# Shaping a nanobody against a Paenibacillus DUF2642 protein

The target, a DUF2642 domain-containing protein from an unclassified Paenibacillus: MSIISNGNQILPGTAIYSLLKRHIGSIIYITTSTGNEEGQLMAFNANFLTITTTALETKYVLTAELVSFTFRS

The starting nanobody: QVQLVETGGGLVQAGGSLRLSCAASGNTFGIYVMGWYRQAPGKQRELVAAIFRDGRPIYADSVQGRFTISRDNAKNAVYLQMNSLTPEDTAVYFCNALQEDPYDPNSLTPYWGQGTQVTVSS

A model of the two together, with the target as the first chain:
């Protein structure tokens, strides 16, 4: 099961799922359709990512809004 | 469930060095990430450095090249070597640990220490 359609859901068995799982706890830089977000990747599911921002706020980023992301190494 | 105790804070002159230590106790199974945050007076708490169980570190831009994080998995301890300190590094430093949630493997639960003061005089 490796199908992602238009960035709507992050499903087990996809490359994006494996990538997020491997980098949980990392600093993620996210580009969405409306702007940029930065924070520590705390959780994810099929529908959203949870990050802790630099201001220690919890932010939920919808998977439907994802354009791109990178991790700080 | 997890208790974190920081040590090693203190007063140091600009240009000096300091080493912070933090040990985790209690239910320490599944601690995936350990790290340090800091909070200066009147500022928001910010990430300084974090380190994964496999030893991979991450650093804030402001400390890259000056600070080194390390981890001893057998002791459930994390260390922060701070070199070339400046007054802008003055803050309370908090130890942080992220534990894998037993009910959701794609979720981390954070724990915090009480903080240790670092003061860098000019």
């Amino acid at each position: 099961m490796s199908i992602i359609s238009n960035g709507n859901q992050i499903l087990p068995g996809t490359a994006i799922y494996s990538l997020l799982k491997r980098h949980i706890g990392s600093i993620i830089y996210i580009t969405t359709s409306t702007g940029n977000e930065e924070g520590q990747l705390m959780a994810f599911n099929a529908n959203f990512l949870t990050i802790t921002t630099t201001a220690l706020e919890t932010k939920y980023v919808l998977t439907a809004e994802l354009v791109s992301f990178t991790f700080r190494s | 469930q997890v208790q974190l105790v920081e040590t090693g804070g203190g007063l140091v002159q600009a240009g000096g060095s300091l080493r912070l230590s933090c040990a985790a106790s209690g239910n320490t199974f599944g601690i995936y990430v350990m790290g340090w945050y800091r909070q200066a007076p009147g500022k928001q708490r910010e990430l300084v450095a974090a380190i994964f169980r496999d030893g991979r570190p991450i650093y804030a831009d402001s400390v890259q090249g000056r600070f080194t994080i390390s981890r001893d998995n057998a002791k459930n301890a994390v260390y922060l070597q701070m070199n070339s300190l400046t007054p802008e590094d003055t803050a309370v430093y908090f130890c942080n640990a992220l534990q894998e949630d037993p009910y959701d493997p794609n979720s981390l639960t954070p724990y915090w220490g009480q903080g240790t003061q670092v003061t860098v005089s000019s």

The site spans the target's helical Tyr17 and Lys21, the stretch from Ile24 to Ile27, strand residues Gln40 to Phe44, and outlying Leu56, Arg72 and Ser73. The nanobody meets it with CDR and framework residues alike. Numbering is sequential along each chain.

All structures are modeled, so every binding effect is a prediction, not a measurement. Each design mutates the incumbent, the best nanobody so far, and is compared with it.

## Design 1

Problem: Ile58 in CDR2 rests against target Arg72, while Ser107 in CDR3 grazes target Ile24, Met42 and Ala43. What does I58T/S107E do?

Solution: The pair is predicted to be severely damaging, and no reliable pose emerges. Glutamate may be unwelcome beside those nonpolar residues, though threonine's smaller surface could also matter.

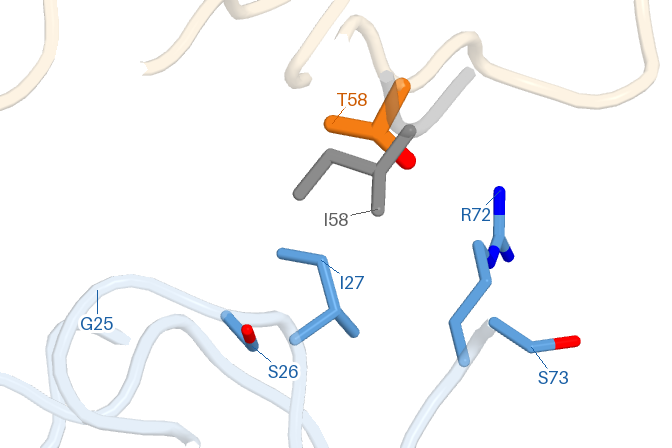
I58T near target Ile27, Arg72 and Ser73, with the old side chain gray, the new one orange and the target blue. Throughout, dashed lines are the polar contacts of just the one model drawn; a bond that most other predictions lack is treated as absent in the text.

## Design 2

Problem: Phe52 in CDR2 lies on target Gly25 and Ser26, and Ile58 on target Arg72. How does F52R/I58Y fare?

Solution: Predicted affinity is higher, making this the incumbent. Arg52 hydrogen-bonds to the target's Ser26 and Arg22 backbone, while Tyr58 packs against target Ile27 and Ser73. Binder Val33, Arg56 and Leu108 gain contacts, though binder Tyr59 loses its backbone bond to target Arg72. A long hydrogen-bond donor and a broad ring plausibly suit this partly polar surface; either could drive the gain.

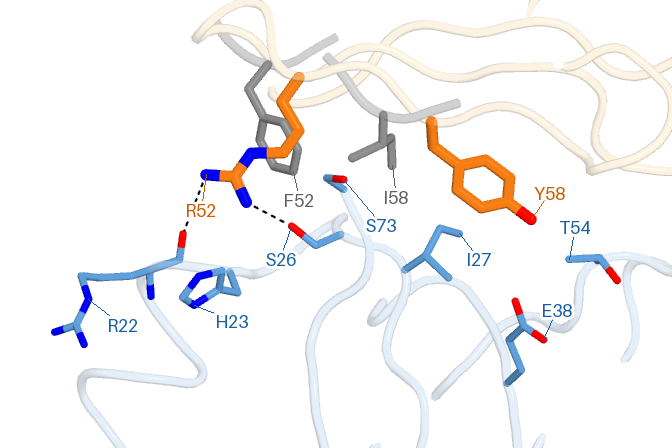
F52R/I58Y with target Arg22, Ser26, Ile27 and Ser73.

## Design 3

Problem: Tyr58 covers target Ile27 and Ser73, and Leu98 in CDR3 sits on target Gln40 and Met42. What follows from Y58F/L98A?

Solution: This design is predicted to bind far worse and has no dependable pose. Phenylalanine keeps the ring, so the loss of leucine's bulk over target Met42 is the likelier cause.

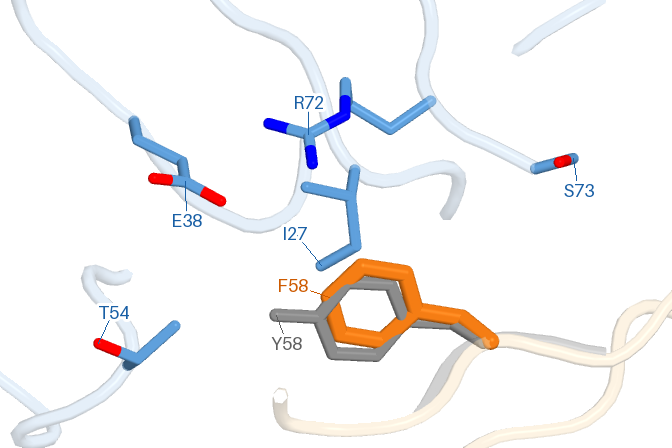
Y58F laid onto the incumbent's pose, near target Ile27, Glu38 and Ser73.

## Design 4

Problem: Val33 in CDR1 contacts target Gly25, while Pro57 in CDR2 only brushes target Ser73. Does V33L/P57G help or hurt?

Solution: It is computed to be highly unfavorable, leaving the binding mode uncertain. Leucine may crowd the target backbone at Gly25, and glycine may loosen CDR2.

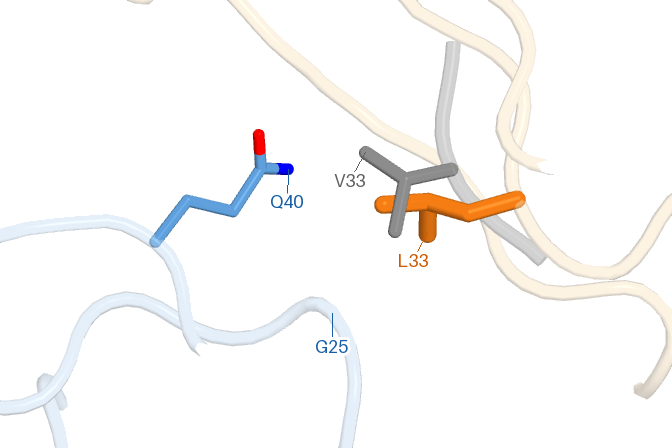
V33L beside target Gly25 and Gln40.

## Design 5

Problem: Tyr32 in CDR1 leans on target Ile24, and Tyr58 on target Ile27 and Ser73. What is the effect of Y32F/Y58M?

Solution: Predicted affinity is much lower. Phe32 still meets target Ile24, but Met58 contacts target Ser26 instead of its former partners, and binder Val33 and Arg56 lose their packing. A flexible chain seems a poor substitute for the ring, although the missing hydroxyl at position 32 could contribute.

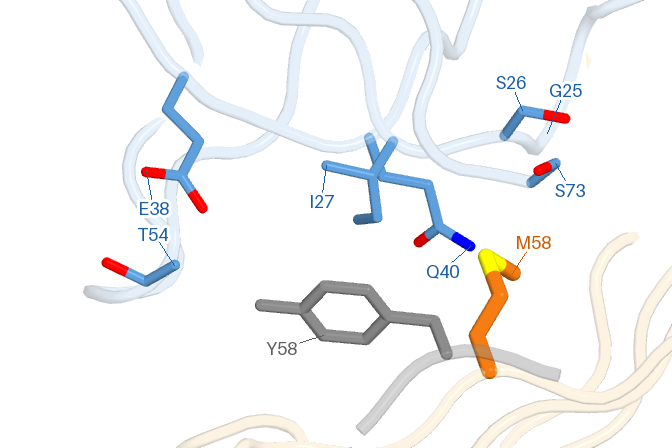
Y58M among target Ser26, Ile27 and Ser73.

## Design 6

Problem: Arg56 in CDR2 and Tyr58 both touch target Ser73, and Tyr58 also reaches target Ile27. How does R56S/Y58T compare?

Solution: The pair is predicted to weaken binding. Ser56 makes no lasting contact, and Thr58 packs only against target Arg72. Both side chains are probably too short to cover the original patch.

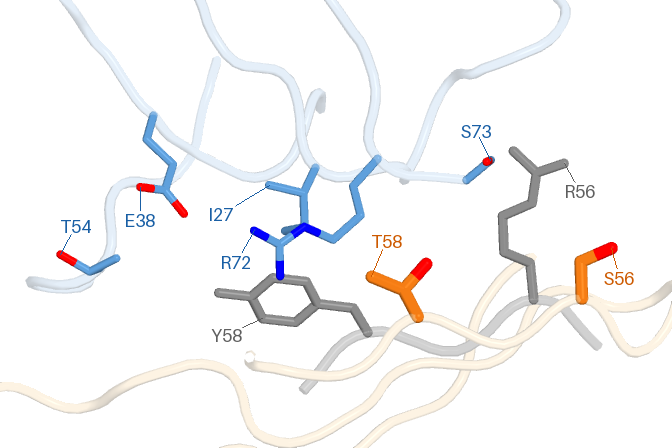
R56S/Y58T near target Ile27, Arg72 and Ser73.

## Design 7

Problem: With Tyr32 on target Ile24 and Tyr58 on target Ile27 and Ser73, what does Y32F/Y58S do?

Solution: It is predicted to bind much worse. Phe32 keeps its contact, but Ser58 merely skims target Ser73. Binder Tyr37 loses target Leu56, and binder Arg56 loses target Ser73. A hydroxyl without the ring apparently falls short, though Y32F again shares suspicion.

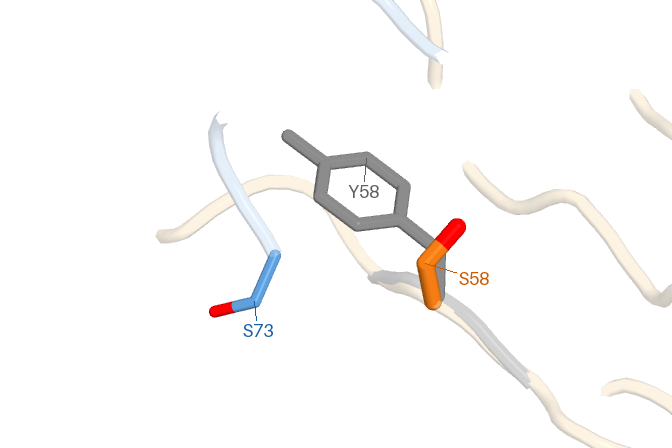
Y58S near target Ser73, with the old binder laid onto the new pose.

## Design 8

Problem: Leu108 in CDR3 nestles against target Ile24 and Met42, and its backbone hydrogen-bonds with that of Met42. Tyr58 covers target Ile27 and Ser73. What about Y58D/L108N?

Solution: The combination is computed to be strongly unfavorable, with no credible pose. Both mutations put polar groups against hydrophobic side chains, probably shedding water without compensation.

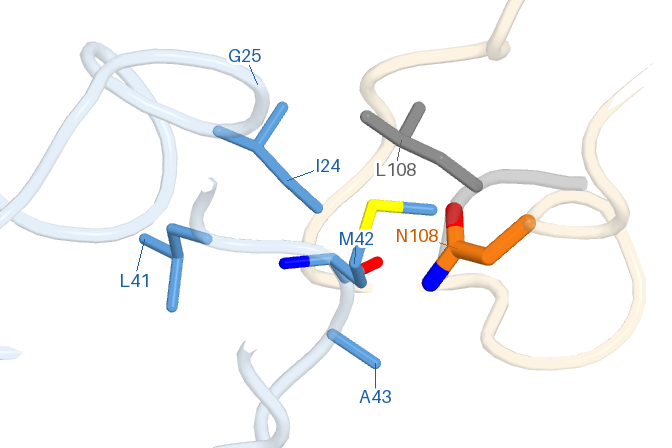
L108N laid onto the incumbent's pose, beside target Ile24 and Met42.

## Design 9

Problem: Ala50 in CDR2 lightly touches target Gln40, and Leu108 packs against target Ile24 and Met42. How does A50W/L108R perform?

Solution: Predicted affinity is far lower, and the model cannot place the binder reliably. Tryptophan may not fit where alanine sits, while arginine brings charge to a greasy patch.

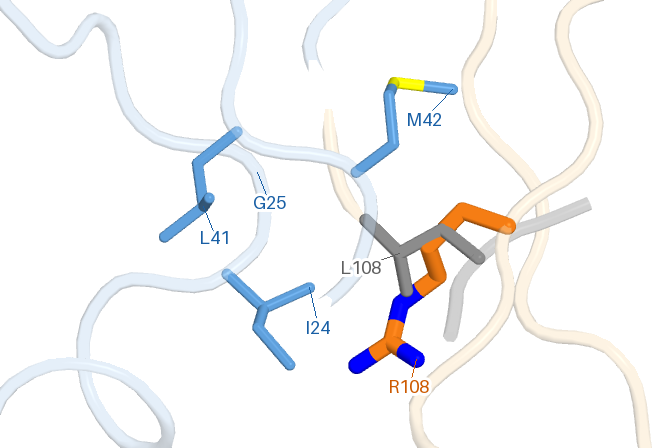
L108R with target Ile24, Gly25, Leu41 and Met42.

## Design 10

Problem: Asn106 in CDR3 hydrogen-bonds to target Tyr17 and Lys21, and meets target Phe44 through packing and a backbone bond. Tyr32 touches target Ile24. What comes of Y32W/N106I?

Solution: The mutations are predicted to weaken binding sharply. Trp32 adds a hydrogen bond to the target's Ile24 backbone. Ile106 keeps the Phe44 interactions but only packs against Tyr17 and Lys21. Binder Arg52 and Pro105 also lose hydrogen bonds to the target helix. Losing these polar links likely outweighs tryptophan's new bond.

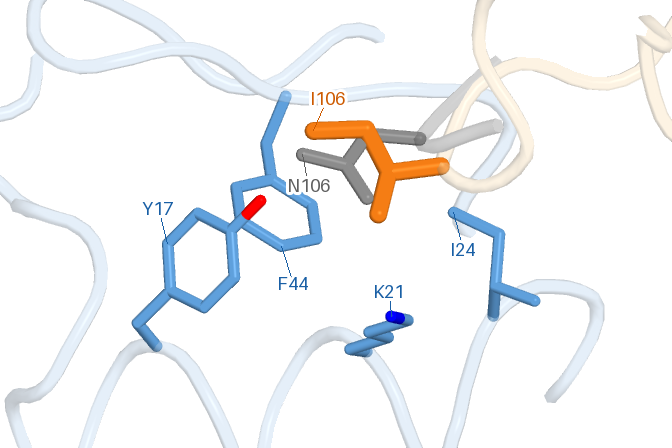
N106I among target Tyr17, Lys21 and Phe44.

## Design 11

Problem: Asn106 links to target Tyr17, Lys21 and Phe44, while Ser107 skims target Ile24, Met42 and Ala43. What does N106S/S107V change?

Solution: The pair is predicted to be very damaging, and no convincing pose remains. Serine may be too short to reach asparagine's partners, and branched valine may disturb the closely apposed backbones.

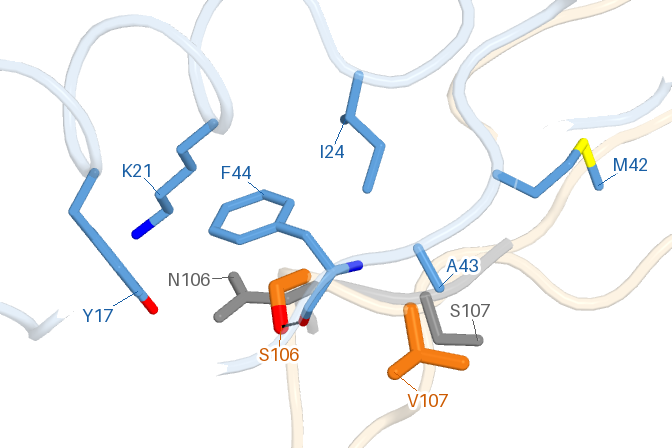
N106S/S107V with target Tyr17, Lys21, Met42, Ala43 and Phe44.

## Design 12

Problem: Tyr32 packs against target Ile24, and Pro57 has only a glancing contact with target Ser73. How does Y32K/P57A fare?

Solution: It is predicted to be advantageous and becomes the incumbent. Lys32 and Ala57 keep their predecessors' contacts, so position 32 apparently needs no ring. Binder Arg52 gains a hydrogen bond to the target's Ile24 backbone, while binder Pro105 loses its bond to target Lys21. The contacts do not clearly explain the gain.

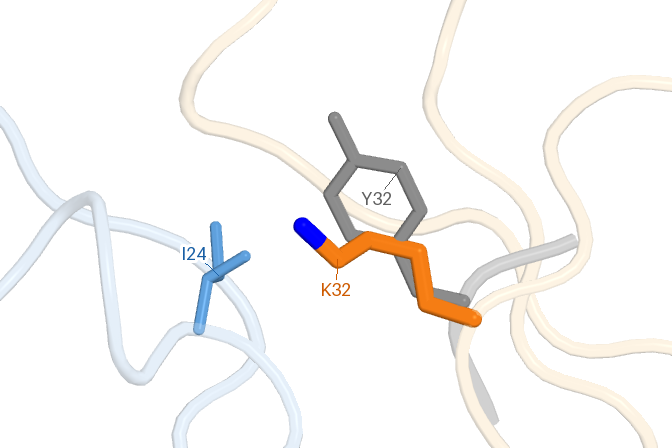
Y32K beside target Ile24.

## Design 13

Problem: Val33 rests on target Gly25. Leu108 now packs against target Ile24 and keeps its backbone bond with target Met42. What is the effect of V33A/L108V?

Solution: This design is predicted to bind better and takes over as the incumbent. Ala33 hardly touches Gly25, while Val108 packs against both Ile24 and Met42 and retains the backbone bond. Binder Tyr37 gains packing on target Gln40, and Tyr58 on target Glu38 and Arg72, although Arg52 loses its bonds to the target backbone. Smaller nonpolar side chains may let the nanobody settle more snugly, but their contributions cannot be separated.

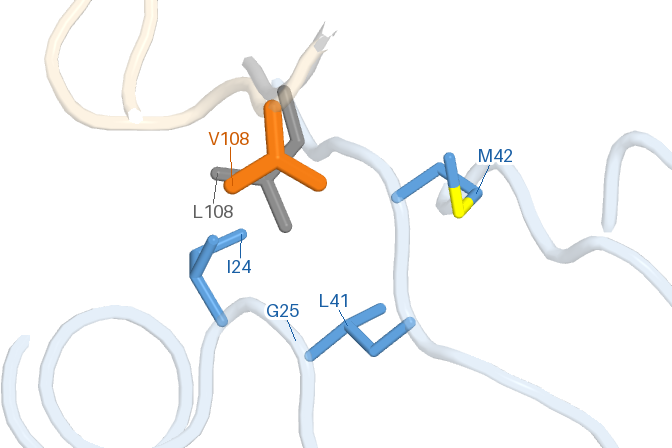
L108V with target Ile24, Gly25, Leu41 and Met42.

## Design 14

Problem: Tyr58 now spans target Ile27, Glu38 and Arg72, and Leu98 covers target Gly25, Gln40 and Met42. What does Y58N/L98P do?

Solution: It is computed to be very unfavorable and yields no trustworthy pose. Both mutations remove packing surface, and proline may also distort CDR3.

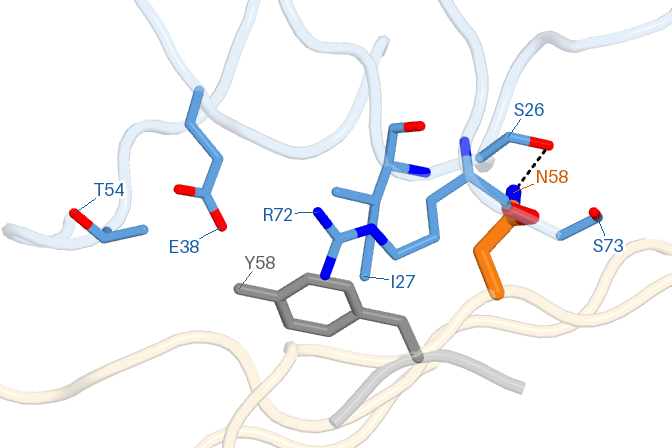
Y58N near target Ile27, Glu38 and Arg72.

## Design 15

Problem: Leu98 lies over target Gly25, Gln40 and Met42, while Ser107 brushes target Ile24, Met42 and Ala43. How does L98A/S107P compare?

Solution: Predicted affinity is much lower, with the pose unresolved. Alanine probably leaves a gap, and proline could strain the loop between the backbone bonds made by binder residues 106 and 108.

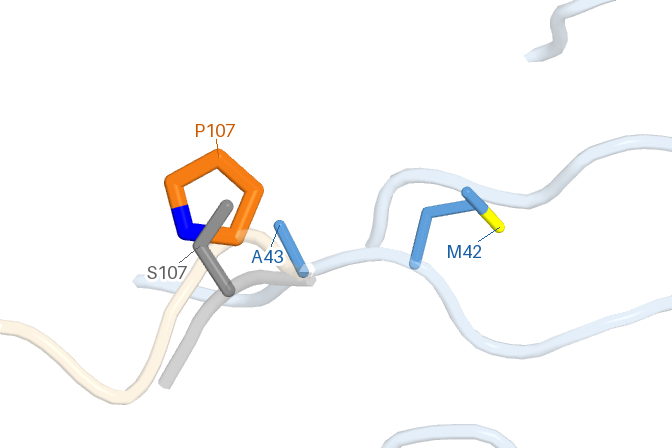
S107P laid onto the incumbent's pose, beside target Met42 and Ala43.

## Design 16

Problem: Arg56 touches target Ser73, and Tyr58 packs against target Ile27, Glu38 and Arg72. What follows from R56A/Y58P?

Solution: The pair is predicted to weaken binding greatly. Ala56 has no stable contact, and Pro58 reaches only target Arg72 and Ser73. In the framework, Tyr37 loses packing on target Gln40, and Leu47 loses its packing and backbone bond with target Thr54. Trimming CDR2 may therefore shift the whole nanobody.

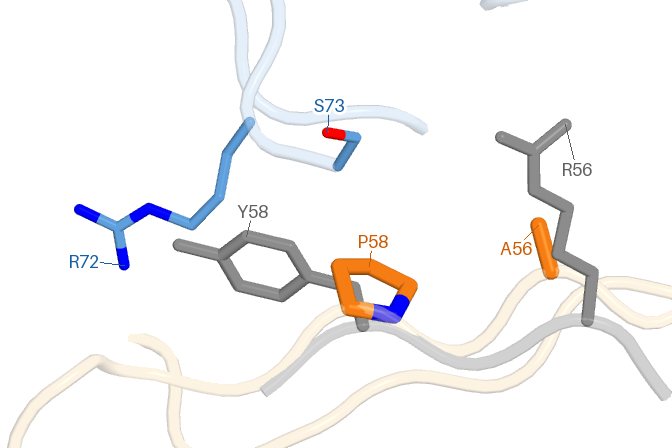
R56A/Y58P near target Arg72 and Ser73, with the old binder laid onto the new pose.

## Design 17

Problem: Arg52 hydrogen-bonds to target Ser26 and touches target Ser73. Tyr58 covers target Ile27, Glu38 and Arg72. Does R52Q/Y58F help or hurt?

Solution: It is predicted to bind worse. Gln52 bonds to the target's Ser26 and Ile24 backbone, and binder Arg56 gains bonds to target Arg22 and His23. However, Phe58 loses target Glu38, and the same framework contacts vanish as in design 16. Arginine's reach or tyrosine's hydroxyl may help hold the favored orientation.

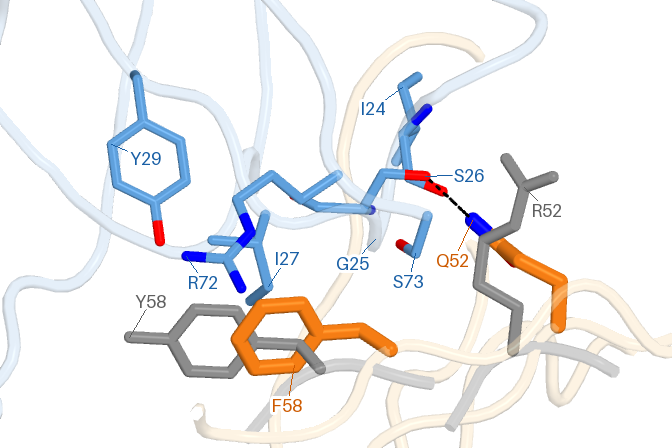
R52Q/Y58F with target Ile24, Ser26, Ile27 and Arg72.

## What the target favors

The best is design 13, which carries Y32K/V33A/F52R/P57A/I58Y/L108V and is predicted to bind far better than the starting nanobody, with a confidently modeled interface.

Its sequence: QVQLVETGGGLVQAGGSLRLSCAASGNTFGIKAMGWYRQAPGKQRELVAAIRRDGRAYYADSVQGRFTISRDNAKNAVYLQMNSLTPEDTAVYFCNALQEDPYDPNSVTPYWGQGTQVTVSS

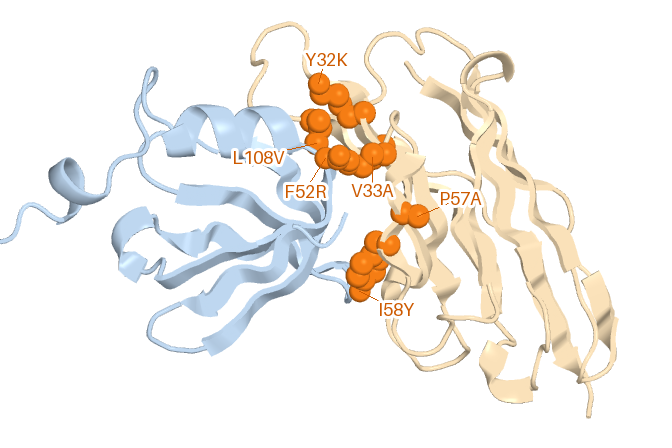
The final complex, with the target pale blue, the binder pale orange and the mutated side chains as orange spheres.

Because the mutations come in pairs, individual preferences are inferences. In CDR3, the predictions favor nonpolar cover for target Ile24 and Met42, supplied by Leu98, Val108 and Pro110. They also favor Asn106, which hydrogen-bonds to target Tyr17, and a small Ser107 between the backbone bonds to target Phe44 and Met42.

In CDR2, they favor arginine at 52 for target Ser26, a long side chain at 56 for target Ser73, and tyrosine at 58 across target Ile27, Glu38 and Arg72. Alanine fits at 33, 50 and 57, and lysine at 32. Unmutated residues complete the interface: binder Tyr37 and Asn96 bond to target Gln40, Leu47 holds target Ile27 and Thr54, and Arg45 and Trp112 pack against target Leu56.

The predictions argue against polar or charged residues at 108, added bulk at 33, 50 or 107, shrinking Leu98, and replacing Asn106 or Tyr58.